Q: The target is a PepSY domain-containing protein from Pseudomonadota: MIWKTSALLVLLALSFPAWAGEADHDRARRALEEGRILPLGQILARAEAAYPGQLIEAELEDERGTLVYELKVLAKDGRLLKLYYDAATGEVLKVRQK

The starting antibody Fv is: VH: QVQLQESGPGLVKPSETLSLTCTVSGGSVDSDLPAWGWIRQPPGKGLEWIGSIYQGKDTYYNPSLKSRVTISVDTSKNQFSLKMNSMTAADTAVYYCARFVVYDDESTGKILARWVDYWGQGTLVTVSS VL: QSALTQPPSVSGAPGQRVAISCTGSSADFGADSEFHWYQQLPRTAPKLLIYGNTVRPSGVPDRFSGSQSGTSASLVITGLQPEDEADYFCQSLIISKQLVVFGTGTKVTVL

A: Every structure here, and every gain, loss or lack of change, is computed rather than measured.

Q: Numbering each chain sequentially, what comes of heavy tyrosine 118 to asparagine with light lysine 97 to glutamine?

A: The tyrosine grazes target Thr89 and Glu91; the lysine has no stable contact. Predicted binding is stronger, making this the current lead. Neither new residue engages the target, so the benefit may be indirect: heavy Asp32 gains backbone hydrogen bonds with target Glu63 and Lys94.

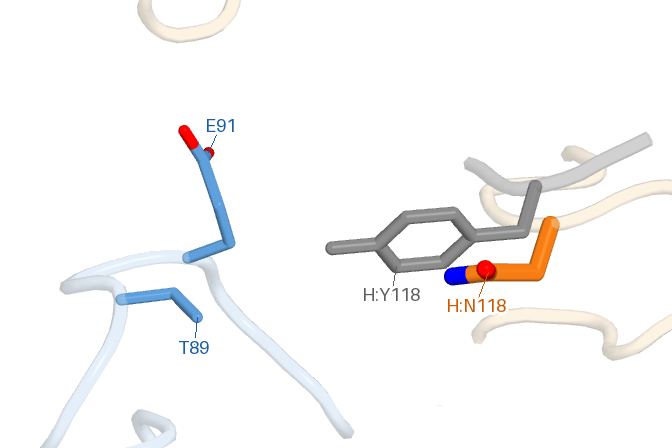
Heavy tyrosine 118 (old, gray) to asparagine (new, orange), with target Thr89 and Glu91 (blue). Here and below, any dashes link polar atoms that lie close in one sampled model; the text counts only contacts that most of the models share.

Q: Building on that, what about heavy leucine 33 to phenylalanine and aspartate 117 to asparagine?

A: The leucine, in CDR-H1, nestles among target Glu63, Val68, Tyr84, Leu93 and Lys94; the aspartate skims target Val92 and Leu93. The pair is predicted to bind worse. Phenylalanine keeps the same neighbours, but heavy Asp32 loses its backbone bonds, perhaps displaced by the ring.

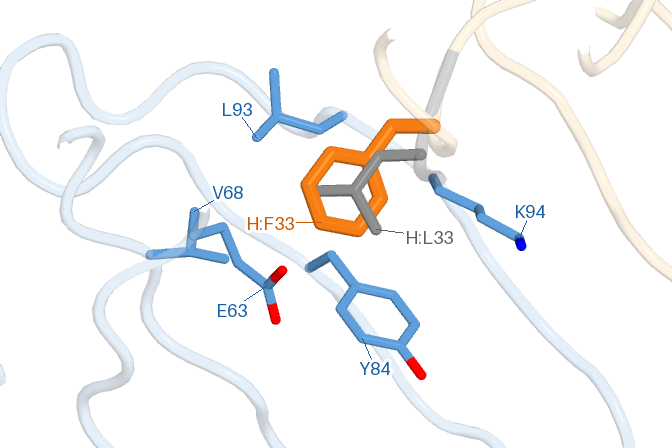
Heavy leucine 33 to phenylalanine, with target Val68, Tyr84 and Leu93.

Q: And heavy serine 31 to glutamate with light tyrosine 51 to serine?

A: The serine brushes target Glu63 and Arg64, while the framework tyrosine rests against target Val92. Predicted affinity is lower. The tyrosine's packing disappears and glutamate only grazes target Thr66, apparently offering little in return.

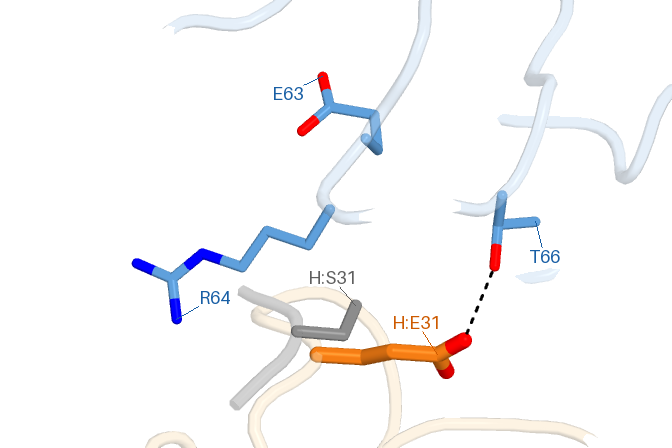
Heavy serine 31 to glutamate, with target Glu63, Arg64 and Thr66.

Q: Heavy leucine 33 to glycine and tyrosine 54 to phenylalanine?

A: The leucine covers the patch around target Tyr84; the CDR-H2 tyrosine hydrogen-bonds to target Lys94. Predicted binding is far weaker, and the antibody cannot be placed reliably. Removing both a hydrophobic anchor and a bonding hydroxyl is a plausible cause.

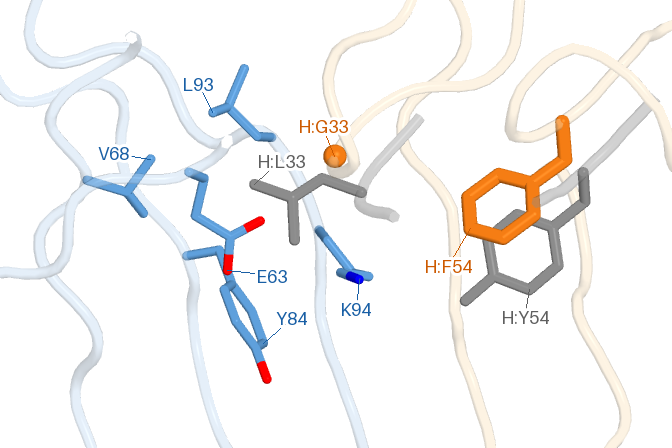
Heavy leucine 33 to glycine and tyrosine 54 to phenylalanine, with target Tyr84 and Lys94.

Q: What about heavy leucine 33 to tryptophan and valine 101 to leucine?

A: Both original residues lean on target Leu93, the valine from CDR-H3. This variant is predicted to bind far worse. Its structure is uncertain, so crowding by the larger side chains is only a guess.

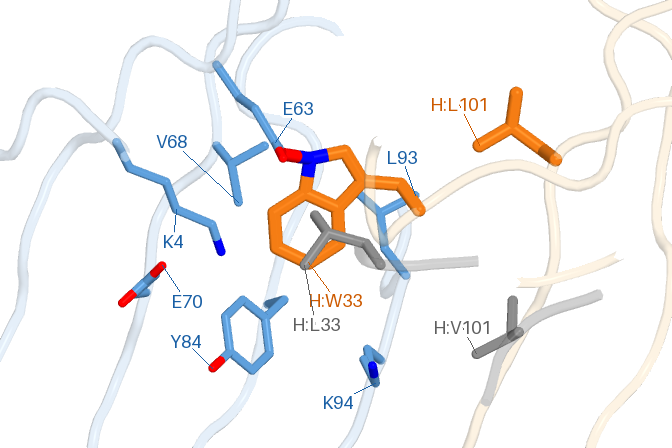
Heavy leucine 33 to tryptophan and valine 101 to leucine, with target Tyr84 and Leu93.

Q: How do heavy tyrosine 103 to tryptophan and light serine 58 to histidine fare?

A: The tyrosine lies against target Val95 and hydrogen-bonds to target Arg79 and Gln97; the serine bonds to target Arg46 and Glu91. Predicted affinity is about the same, so the current lead stays. Tryptophan adds packing with target Tyr51 and Leu81, possibly offsetting the lost bonds to both arginines.

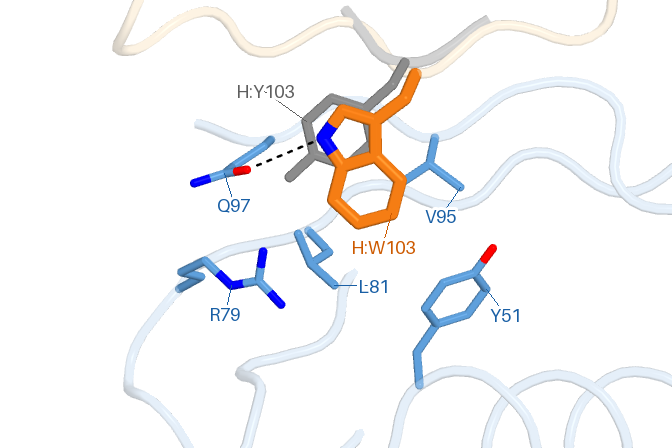
Heavy tyrosine 103 to tryptophan, with target Tyr51, Arg79 and Leu81.

Q: Next, heavy proline 34 to serine, heavy aspartate 104 to tyrosine and light proline 57 to alanine?

A: The prolines make little or no contact; the aspartate pairs its backbone with target Val95 and Gln97. Predicted binding is much weaker. That pairing survives, but CDR-H1 loses contacts with target Glu63, Arg64 and Val68, suggesting a shifted loop.

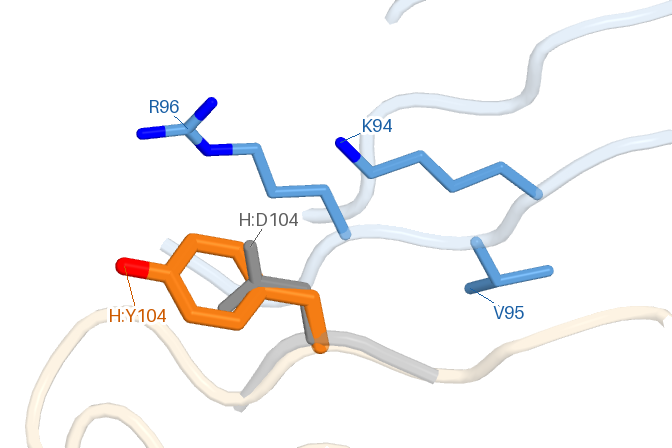
Heavy aspartate 104 to tyrosine, with target Lys94, Val95 and Arg96.

Q: Heavy valine 101 to tyrosine, valine 102 to glutamine and tyrosine 103 to glutamine?

A: These run along the target strand at Leu93, Val95 and Gln97. Predicted affinity is far lower. Heavy Gln103 still meets target Val95 but loses the bonds to target Arg79 and Gln97, so the missing ring and hydroxyl probably contribute.

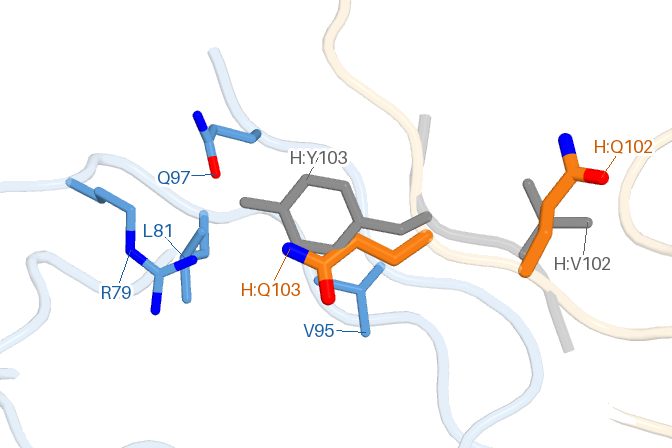
Heavy valine 102 to glutamine and tyrosine 103 to glutamine, with target Arg79, Val95 and Gln97.

Q: What of heavy leucine 33 to glutamine, tyrosine 103 to threonine and aspartate 104 to isoleucine?

A: The leucine contacts target Val68 and its neighbours; the others engage target Val95 and Gln97. The combination is predicted to bind worse. Glutamine gains hydrogen bonds but leaves target Val68, and threonine reaches only target Val95. Lost packing may outweigh the new bonds.

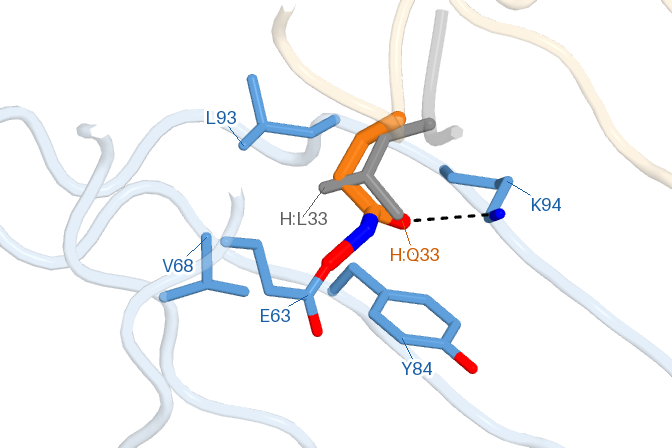
Heavy leucine 33 to glutamine, with target Glu63, Val68 and Lys94.

Q: And heavy aspartate 30 to glutamine with valine 101 to methionine?

A: The aspartate forms a salt bridge with target Arg64; the valine touches target Leu93. Predicted binding is essentially unchanged, and neither mutation is kept. Flexible methionine stretches along target Val92 to Val95, perhaps compensating for the lost bridge.

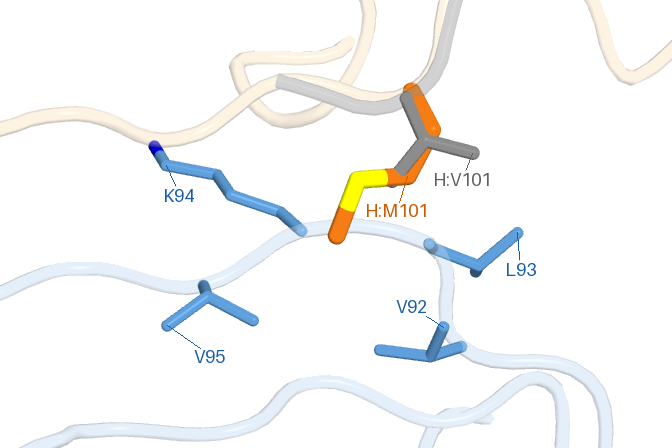
Heavy valine 101 to methionine, with target Val92 through Val95.

Q: Heavy leucine 33 to lysine and aspartate 104 to histidine?

A: The leucine occupies its largely nonpolar patch, and the aspartate lies against target Arg96. Predicted affinity is much lower. No dependable arrangement emerges, though burying lysine's charge would likely be costly.

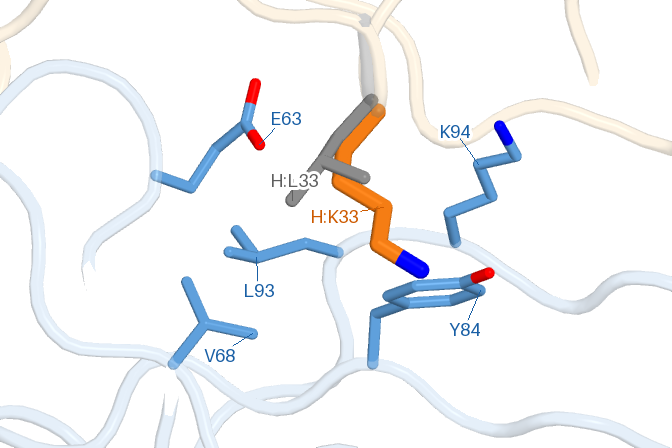
Heavy leucine 33 to lysine, overlaid on the earlier pose, with target Val68, Tyr84 and Leu93.

Q: What follows from heavy tyrosine 54 to histidine and aspartate 117 to serine?

A: The tyrosine bonds to target Lys94; the aspartate just reaches target Val92 and Leu93. This pair is predicted to bind far worse. Neither replacement holds a contact, and heavy Val102 loses its backbone bond to target Val95. Histidine may be too short to stand in for tyrosine.

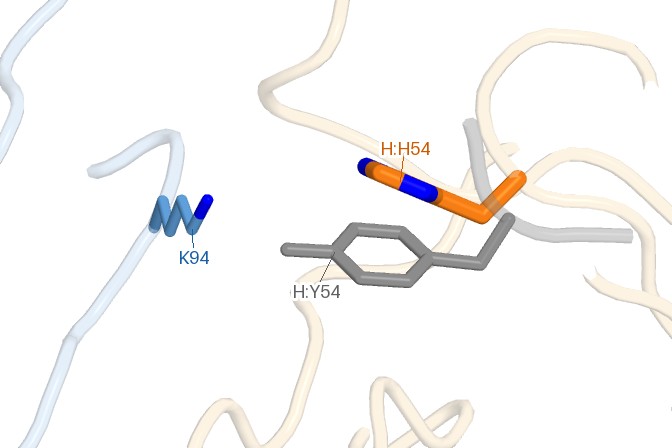
Heavy tyrosine 54 to histidine, with target Lys94.

Q: How about heavy valine 101 to tyrosine, tyrosine 103 to glutamate and aspartate 105 to glutamine?

A: The valine meets target Leu93, the tyrosine bonds to target Arg79 and Gln97, and the aspartate brushes that glutamine. Predicted binding is far weaker. Heavy Tyr101 adds contacts, but heavy Glu103 keeps only target Val95, again suggesting that position needs a ring.

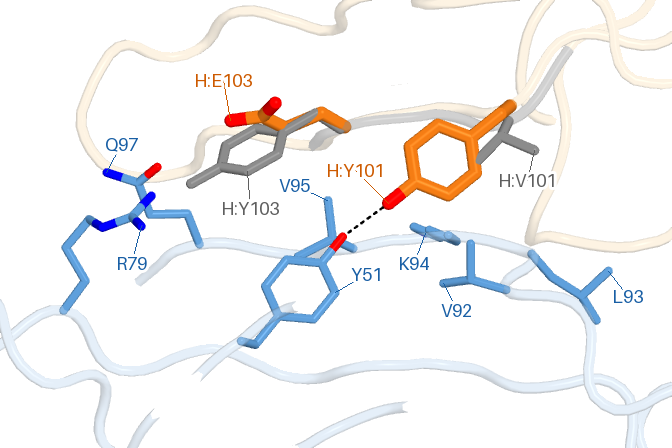
Heavy valine 101 to tyrosine and tyrosine 103 to glutamate, with target Arg79, Leu93 and Val95.

Q: And heavy proline 34 to valine, glycine 56 to leucine and asparagine 118 back to tyrosine?

A: None of the outgoing residues has a lasting target contact. The variant is predicted to bind better and becomes the current lead. Heavy Val34 settles against target Leu93, which also gains a backbone bond with heavy Val102; the other replacements make no stable contact. Added hydrophobic packing and longer strand pairing may help, though this round isolates no single mutation.

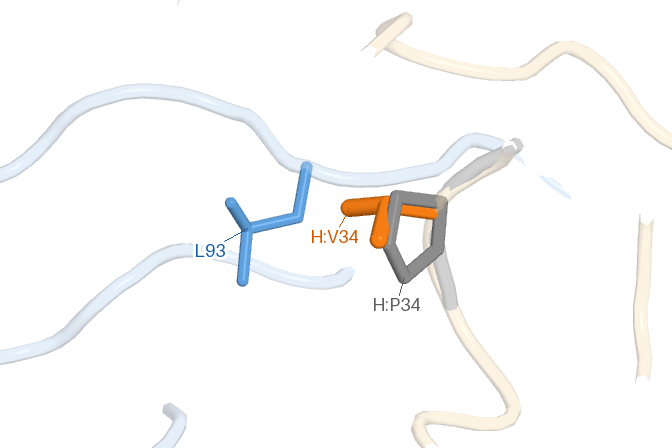
Heavy proline 34 to valine, with target Leu93.

Q: From there, heavy serine 28 to threonine, leucine 33 to glutamine and aspartate 105 to valine?

A: The serine skims target Arg64, the leucine fills its usual patch, and the aspartate rests on target Gln97. Predicted affinity is far lower. Glutamine retains only target Tyr84 and Leu93, and CDR-H1 sheds hydrogen bonds, consistent with a loosened anchor.

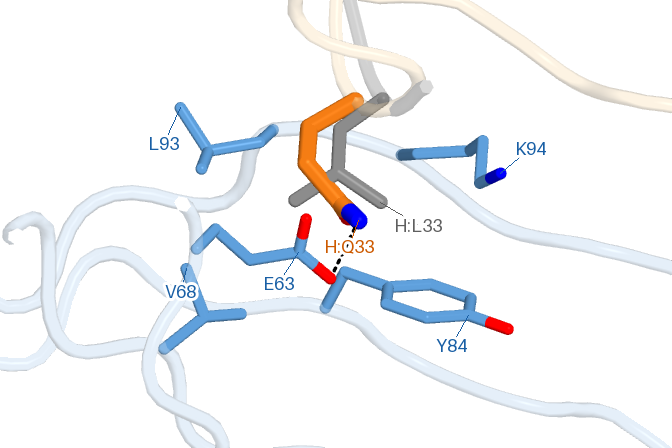
Heavy leucine 33 to glutamine, with target Val68, Tyr84 and Leu93.

Q: Heavy aspartate 32 to tyrosine, tyrosine 54 to histidine and serine 107 to threonine?

A: The aspartate forms a salt bridge with target Arg64, the tyrosine bonds to target Lys94, and the serine grazes target Gln97 and Lys98. Predicted binding is much weaker. Heavy Tyr32 leans on target Glu63 without the bridge, and histidine again misses target Lys94. Both losses may matter.

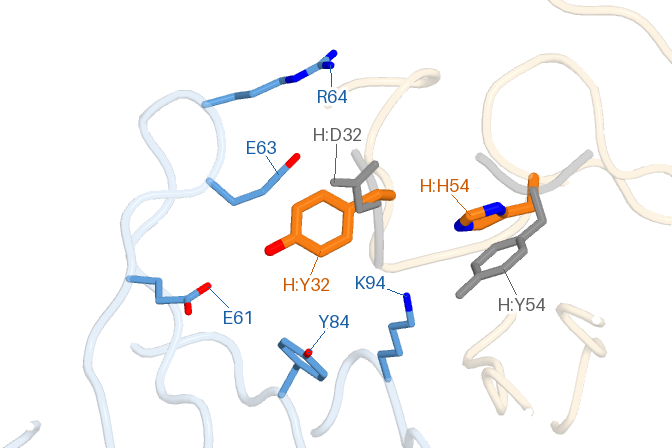
Heavy aspartate 32 to tyrosine and tyrosine 54 to histidine, with target Glu63, Arg64 and Lys94.

Q: What about heavy leucine 33 to aspartate and tyrosine 54 to lysine?

A: Both originals contact target Lys94, the leucine within its broader patch. This design is predicted to bind much worse, with no trustworthy placement. Presumably aspartate suits the nonpolar surface poorly, while the new lysine could repel the target's.

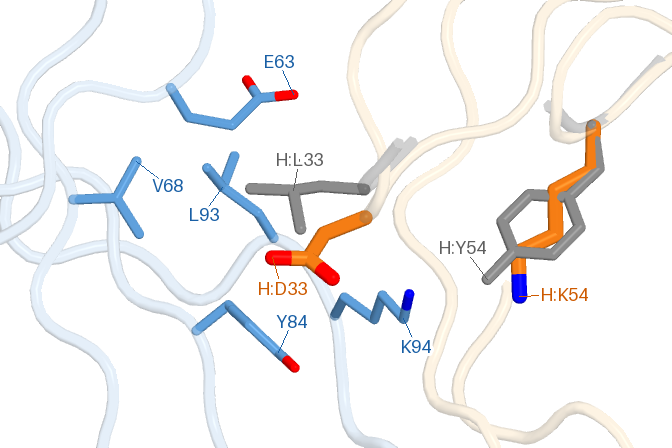
Heavy leucine 33 to aspartate and tyrosine 54 to lysine, with target Tyr84 and Lys94.

Q: And heavy serine 28 to glutamine, aspartate 32 to histidine and arginine 114 to serine?

A: The serine brushes target Arg64, which the aspartate bridges while sitting near like-charged target Glu63. The arginine bonds to target Tyr51. Predicted affinity is roughly level, so the current lead stands. Glutamine and histidine both hydrogen-bond to target Arg64, perhaps balancing the lost bridge and bonds.

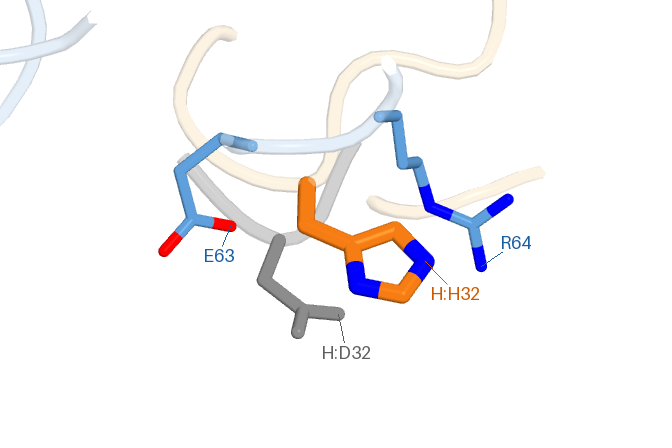
Heavy aspartate 32 to histidine, with target Glu63 and Arg64.

Q: Which design is best overall?

A: The one from round fourteen, predicted to bind far better than the start. It carries heavy proline 34 to valine, heavy glycine 56 to leucine and light lysine 97 to glutamine: VH: QVQLQESGPGLVKPSETLSLTCTVSGGSVDSDLVAWGWIRQPPGKGLEWIGSIYQLKDTYYNPSLKSRVTISVDTSKNQFSLKMNSMTAADTAVYYCARFVVYDDESTGKILARWVDYWGQGTLVTVSS VL: QSALTQPPSVSGAPGQRVAISCTGSSADFGADSEFHWYQQLPRTAPKLLIYGNTVRPSGVPDRFSGSQSGTSASLVITGLQPEDEADYFCQSLIISQQLVVFGTGTKVTVL

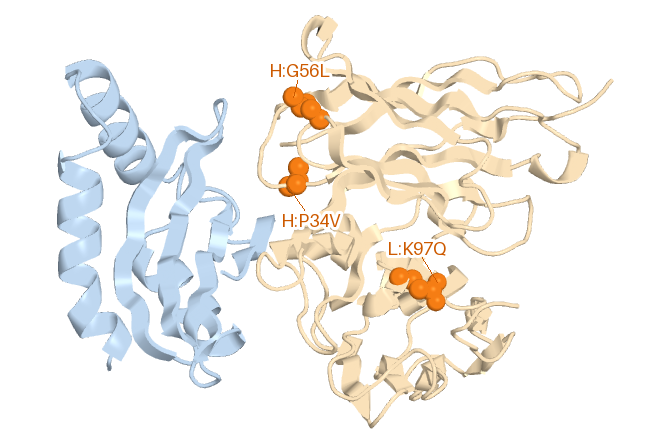
The final complex, with the target pale blue, the antibody pale orange and changed side chains as orange spheres.

Q: What does this target want from a binder?

A: The predictions favor a CDR-H3 whose backbone, at heavy Val102, Asp104 and Glu106, pairs with the target strand from Leu93 to Gln97, with tyrosine or tryptophan at heavy 103. They favor medium-sized hydrophobic side chains around target Leu93: leucine at heavy 33, valine at heavy 34, and valine or methionine at heavy 101. Heavy Tyr54 supplies the hydrogen bond to target Lys94, while the salt bridges to target Arg64 appear more replaceable.

They disfavor glycine, aromatic, polar or charged residues at heavy 33, losing the ring at heavy 103, and replacing heavy Tyr54. Because every round combines mutations, each of these preferences remains an inference.